Minibinder variants against the bacterial protein secretion chaperonin CsaA

Target sequence: MTGAPPRAAAGTHHAITGETHMTTPAAASGLPAITWDDFEKVELRTGTIVQVEEFPEARSPAWKVWADFGPGIGVLKSSARITHLYKADDLLGRQIIGVVNFPPRQIGPFRSEFLVTGFAQADGSVVLAVPERVVDNGLKLA

Starting binder sequence: DEFLERFYENYSLILKAYNHFKRRAKESPDGKKARQYRRLAKTELKRMEAMRKELEEYLKSRQ

Computed backbone of the complex, before any changes:
Amino acid sequence: MTGAPPRAAAGTHHAITGETHMTTPAAASGLPAITWDDFEKVELRTGTIVQVEEFPEARSPAWKVWADFGPGIGVLKSSARITHLYKADDLLGRQIIGVVNFPPRQIGPFRSEFLVTGFAQADGSVVLAVPERVVDNGLKLA
Amino acid sequence: DEFLERFYENYSLILKAYNHFKRRAKESPDGKKARQYRRLAKTELKRMEAMRKELEEYLKSRQ
């Protein structure tokens, strides 16, 4: 898994001078505005971690995780650079929010099938994005 | 058969998780943690029940 959390929306635009429809100076580090269709293309769903394994083949410390995303989607596997804050026992049974519609990505012998979402902190640790309460698996974030 | 292979892989993972959650519920001294593990176990049990029904429908479709 790439391990990278999604960027937080800053509420500003990023415009590349001469390549966009905007004539104003680019907003600092902001991403371009999106449409509702763009938001809906990213399939973010709730899942429960049902298996965790060490990933010694990874170039950086990472866990292999399997999450049950409910009926229809089923169990998907991924890797995530979340070893700084989380032990395997912290992860097993935890609900997460995953992106389930990326094409699978091969990471050495491991085929990653979803993205674990979270927030990178200044010290390099990643804090997971999770549902605020226990919910059914497979709910789409809206 | 790709359906059957995926079924057995996923079912075994979910069964292992169910047994783990059930065990942790019995072992937890904290009532809040015990309830949380029981809820997790129940969720996965329902998932396994649904998967068995899906298998039955799949097998019927192959007759």

All structures and outcomes here come from computational prediction, and none has been measured in an assay.

Design 1. The starting binder is the first template, the best design so far, on which swaps are made and judged. A17W+F21W+R39Q changes both its helices. On helix 1, A17 rests against target V50 and F21 against target L92 and G93; on helix 2, R39 meets target V134. Predicted affinity is severely compromised. The variant cannot be placed reliably on the target. Tryptophan may be too bulky for the space an alanine occupied, but any of the swaps could contribute.

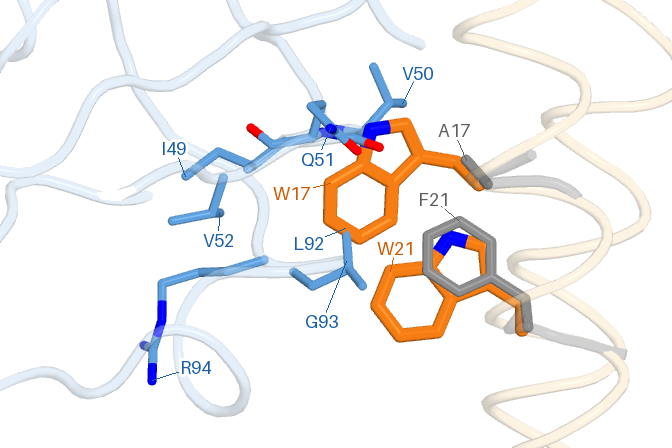
F21W and A17W, overlaid on the template's pose near target V50, L92 and G93, with old side chains gray, new ones orange and target residues blue. Dashes in these pictures mark polar contacts in a single prediction; the text follows the consensus of the predictions, so the two can differ.

Design 2. A17K+L40E puts charges where binder A17 touches target V50 and binder L40, on helix 2, touches target G93. The modelled interaction suffers greatly, and no dependable pose emerges. Both old side chains are nonpolar, so the cost of partly burying a charge is a plausible cause at either position.

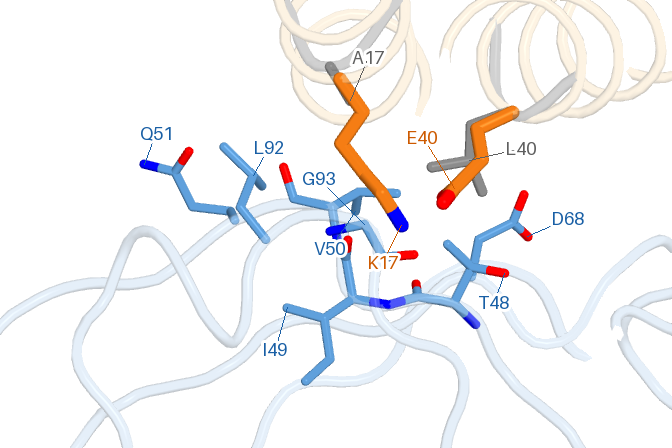
L40E and A17K, overlaid on the template's pose near target T48, V50 and G93.

Design 3. L40H+E44V alters helix 2, where L40 lies against target G93 and E44 sits near the like charge of target D68. Relative to the template, predicted binding deteriorates. The binder's placement is uncertain. Removing a repulsion might be expected to help, so either the polar histidine outweighs that relief or valine brings a cost of its own.

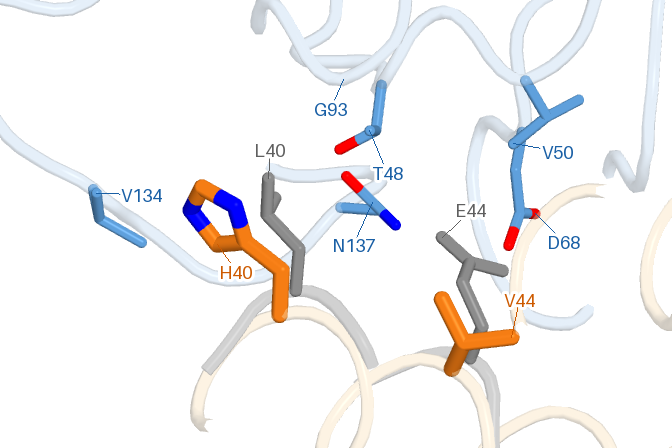
L40H and E44V, overlaid on the template's pose near target D68, G93 and V134.

Design 4. N10L replaces a helix 1 asparagine that touches V75 on a target strand. The swap pushes predicted binding downward. Leucine would seem a natural neighbor for valine, and without a trustworthy pose the contacts offer no explanation for the loss.

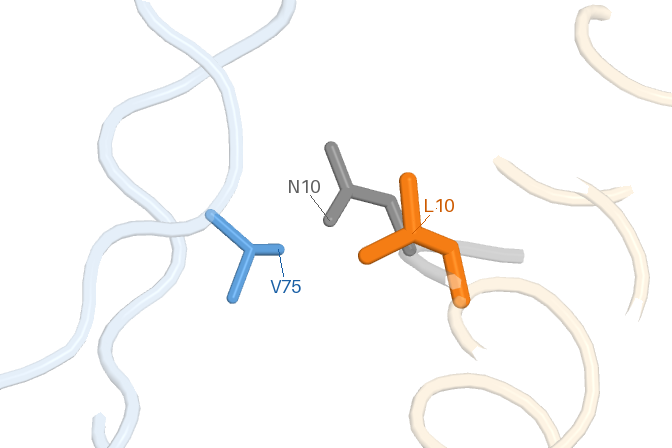
N10L beside target V75.

Design 5. I14P+R24E+R39H replaces binder I14, which leans on target V75, binder R24, which only grazes target D89, and binder R39, which meets target V134. Expected affinity is heavily compromised, and the prediction settles on no clear pose. Proline is the likeliest cause, since it lacks the backbone NH needed in the middle of helix 1, although it is not tested alone.

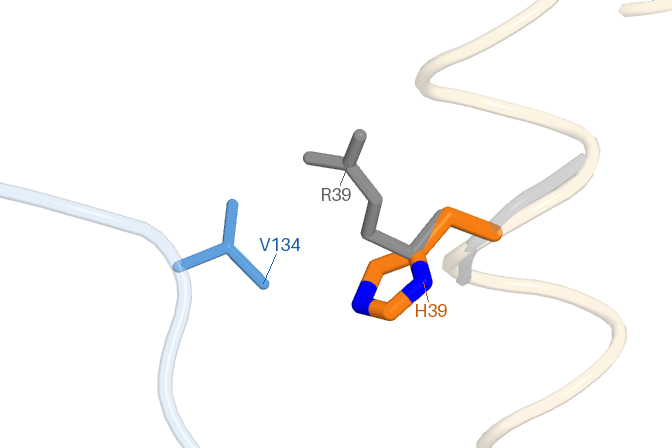
R39H, overlaid on the template's pose beside target V134.

Design 6. R47T shortens a helix 2 arginine that lies against target D68 and G70 and forms a salt bridge with D68. The predicted interaction benefits greatly, and this design becomes the template. T47 stays against D68 and hydrogen bonds to it. Nearby, binder E44 now touches D68, binder K46 forms a salt bridge with target D136, and binder A50 reaches target P71. The shorter side chain probably lets helix 2 settle closer, more than repaying the lost charge pair.

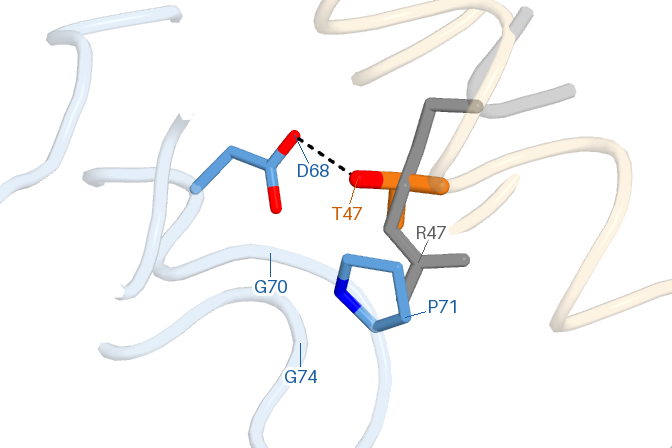
R47T with target D68, G70, P71 and G74.

Design 7. N10A+R39A trims binder N10, next to target V75, and binder R39, which in this template touches target V134 and V135 and hydrogen bonds to the V134 backbone. Predicted binding persists about unchanged, and the template stays. A10 still touches V75 and A39 still touches V134. Neither longer side chain seems essential here, despite the hydrogen bond the arginine supplied.

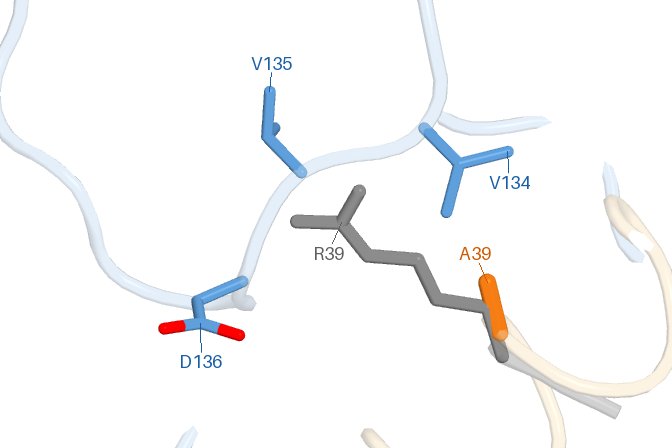
R39A with target V134, V135 and D136.

Design 8. E44R reverses the charge of a binder residue that sits against target D68 and hydrogen bonds to target N137. This pushes predicted binding sharply downward, leaving no reliable pose. Charge alone would favor arginine beside aspartate, so size may be the obstacle: helix 2 appears to lie too close to the target to accommodate it.

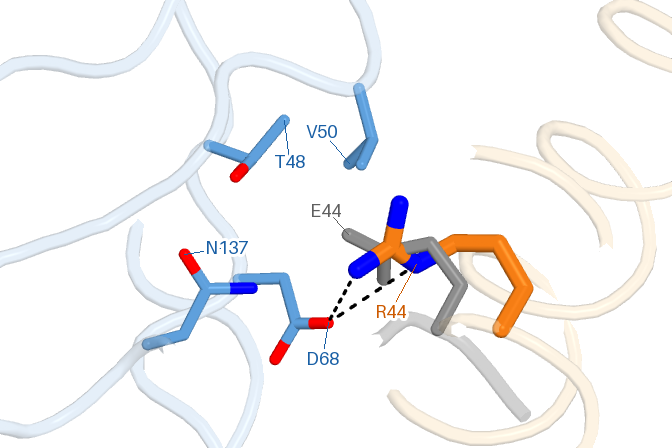
E44R with target T48, V50, D68 and N137.

Design 9. L40E places an acid where the template's leucine now contacts target Q95 and V134. Computed affinity is severely compromised. E40 touches target G93 instead, binder Q36 loses contact with V134, and binder R39 loses its hydrogen bond to that residue's backbone. New contacts form (binder I14 with target D68, binder F21 with target L92, and a hydrogen bond from binder E44 to target T48) but do not compensate. The nonpolar leucine likely helps hold this stretch of helix against the V134 loop.

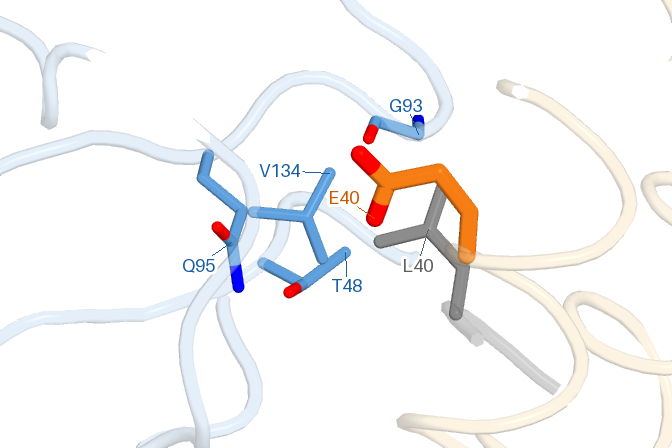
L40E with target T48, G93, Q95 and V134.

Design 10. L45A+Y58H changes helix 2 residues that have no lasting contact with the target. The modelled interaction is essentially unaffected, and the swaps are not kept. A45 and H58 do not engage the target either, which probably explains the tolerance.

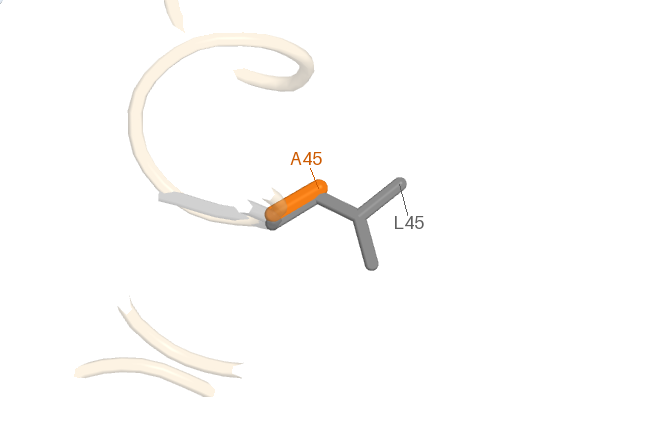
L45A, with no target residue close enough to be drawn.

Design 11. L40H, this time alone, replaces the binder leucine lying against target Q95 and V134. Relative to the template, predicted binding deteriorates steeply. No pose can be assigned with confidence. Together with design 9, this suggests that the site prefers an aliphatic side chain to either a charge or a polar ring.

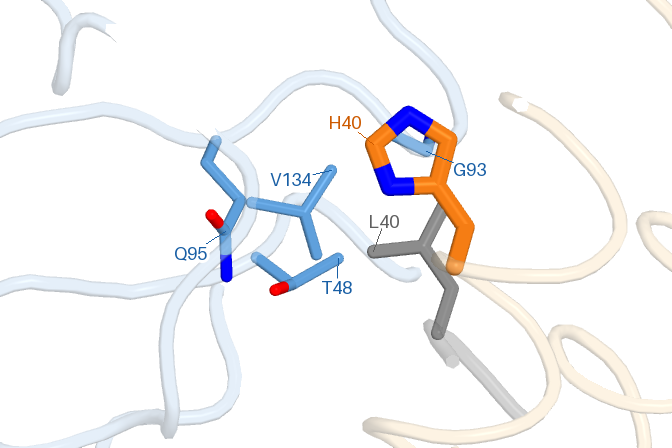
L40H with target T48, G93, Q95 and V134.

Design 12. Q36R+T43N alters helix 2, where Q36 touches target V134 and T43 only brushes target T48, D68 and the loop from V135 to N137. The pair pushes predicted binding strongly upward and is carried into the template. R36 keeps the V134 contact, and N43 hydrogen bonds to the V135 backbone. Binder R6 also gains a hydrogen bond to the backbone of target V75, and binder T47 reaches target G70. Asparagine's longer reach to the loop backbone is a plausible reason, though the two swaps are not separated.

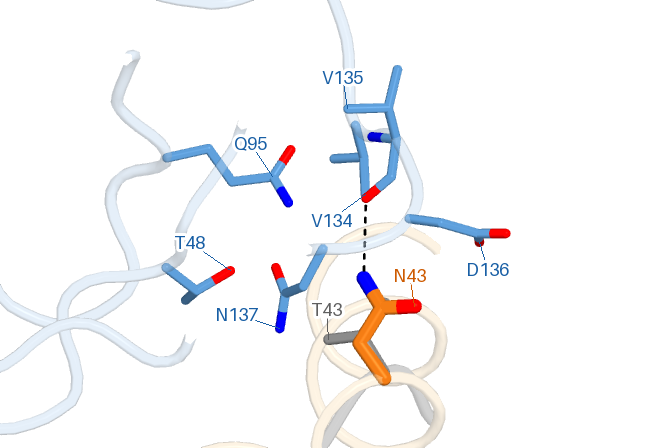
T43N with target T48, Q95 and the loop from V134 to N137.

Design 13. K16L+F21T+R39L replaces binder K16, which skims target Q51, binder F21, which covers target T48 and G93, and binder R39, which touches target V134 and hydrogen bonds to its backbone. Predicted affinity is badly compromised. L16 and T21 make no stable contact, and L39 touches V134 without the hydrogen bond. Binder H20 and E44 leave target L92 and D68, respectively, while binder R24 bonds to the L92 backbone and binder L40 meets V134. Since design 7 tolerates losing R39, the missing phenyl ring is the leading suspect.

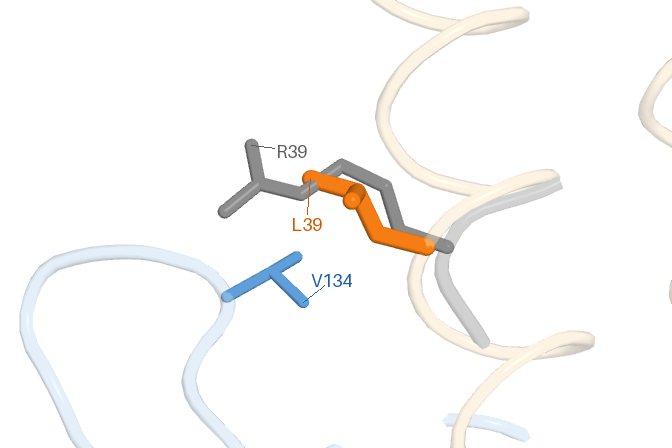
R39L beside target V134.

Design 14. N43R+K46L replaces binder N43, hydrogen bonded to the backbone of target V135, and binder K46, paired with target D136. The computed interaction suffers. R43 takes over the salt bridge to D136, L46 has no consistent partner, and binder R24 gains a salt bridge with target D89. The new charge pairs apparently do not make up for the original backbone bond and lysine bridge.

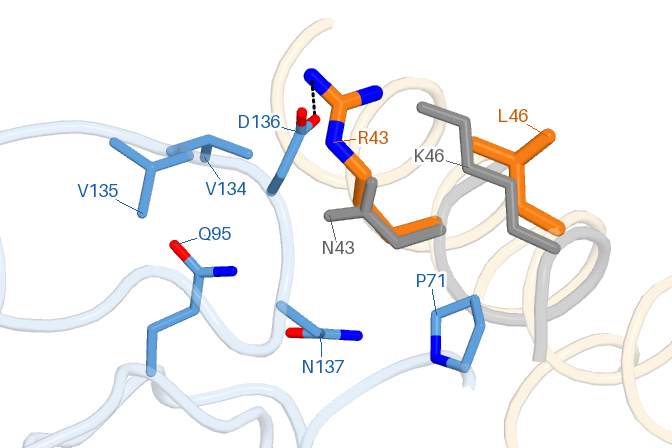
N43R and K46L with target P71, V135 and D136.

Design 15. N10L+K46I+T47Q changes binder N10, beside target V75, binder K46, paired with target D136, and binder T47, which touches target G70 and hydrogen bonds to target D68. Predicted binding persists at about the same level, so the template stays. L10 touches V75, I46 meets target P71, and Q47 keeps the D68 bond while adding one to the G70 backbone. Binder I14 gains contact with target V50 and D68, and binder R6 loses its bond to V75. The gains may offset the losses, including any cost of N10L like that in design 4.

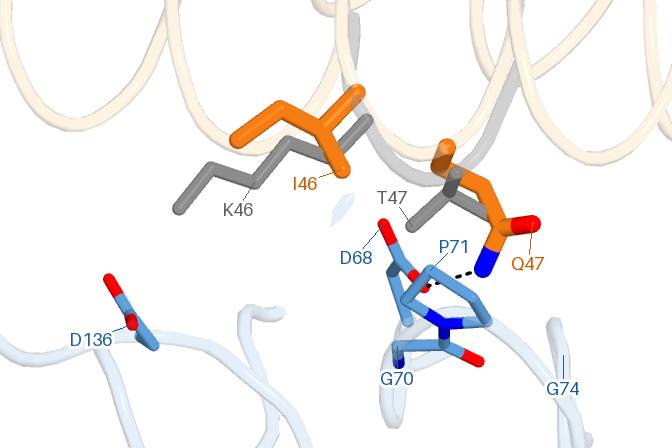
T47Q and K46I with target D68, G70, P71 and D136.

Design 16. N10I+F21L+E44L puts aliphatic side chains in place of binder N10, at target V75, binder F21, at target T48 and G93, and binder E44, which abuts target D68 and hydrogen bonds to target N137. The combination pushes expected binding far downward. The prediction yields no credible pose. As in design 13, losing the ring at 21 may matter, and leucine could also be a poor neighbor for the polar D68 and N137.

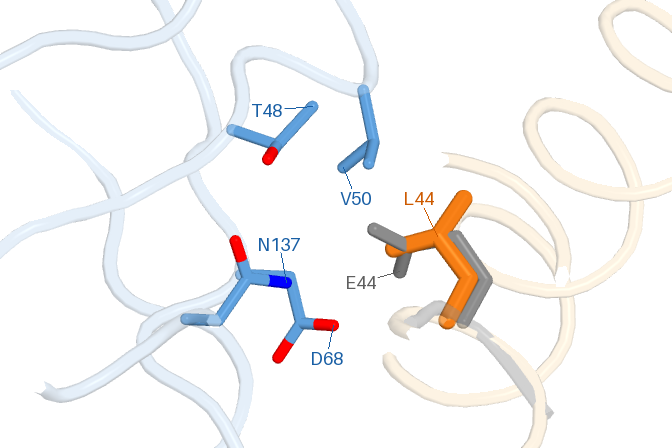
E44L, overlaid on the template's pose near target T48, V50, D68 and N137.

Design 17. R24Q+R36K swaps binder R24, which has no regular partner in this template, and binder R36, which lies along target V134. Predicted affinity is essentially unaltered, and neither swap is kept. Q24 remains unengaged and K36 maintains the V134 contact, presumably because lysine offers a hydrocarbon stem much like arginine's.

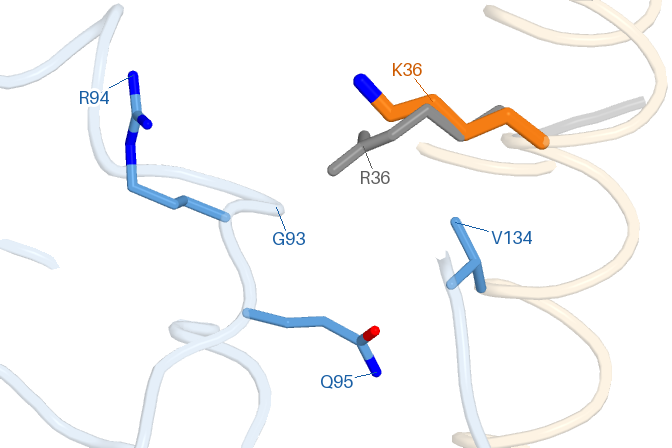
R36K with target G93, R94, Q95 and V134.

Design 18. L13I+K22A+E44S changes binder L13, against target Q51 and W66, binder K22, which has no persistent contact, and binder E44, next to target D68 and bonded to target N137. The predicted interaction benefits, and this design becomes the template. I13 keeps the leucine's partners and adds target V50, A22 stays unengaged, and S44 only grazes D68. Binder N10 replaces R6 in bonding to the backbone of target V75, binder I14 reaches D68, and binder R36 bonds to the backbone of target G93. A small, neutral serine may relieve repulsion without crowding, and isoleucine may fit the strands better, but their shares are unresolved.

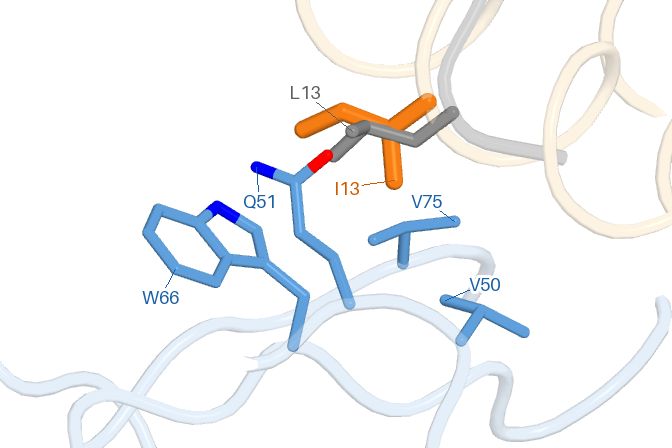
L13I with target V50, Q51, W66 and V75.

Design 18 ranks highest overall, with predicted binding far better than that of the starting binder. It carries L13I+K22A+Q36R+T43N+E44S+R47T.

Final binder sequence: DEFLERFYENYSIILKAYNHFARRAKESPDGKKARRYRRLAKNSLKTMEAMRKELEEYLKSRQ

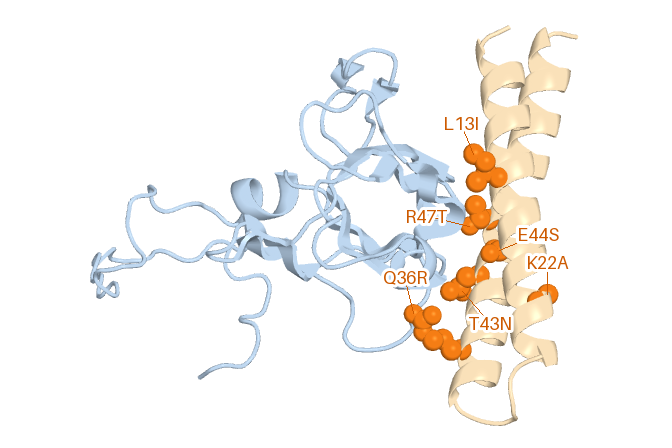
The whole final complex, with the target pale blue, the binder pale orange and the side chains that differ from the start as orange spheres.

The predictions favor a mostly nonpolar face on helix 1: I13 against target V50, Q51 and W66, I14 against target D68 and V75, a small A17 at target V50, H20 at target L92, and F21 over target T48 and G93. Every design that replaces binder I14, A17 or F21 fares far worse, although always with other swaps present. At the polar end of this face, binder N10 bonds to the backbone of target V75 and binder R6 pairs with target E113.

On helix 2, they favor leucine at 40, followed by compact, neutral polar residues: asparagine at 43 to reach the backbone of target V135, serine at 44 beside target D68, and threonine at 47 to hydrogen bond to D68. Single swaps support the choices at 40 and 47, and glutamine at 47 is tolerated in combination. Binder A50 rests on target P71, while basic residues at binder 36, 39 and 46 line the target loop from V134 to D136 and appear more replaceable. The predictions argue against glutamate or histidine at 40 and arginine at 44 or 47, and, less directly, against bulk or charge at 17 and proline within helix 1.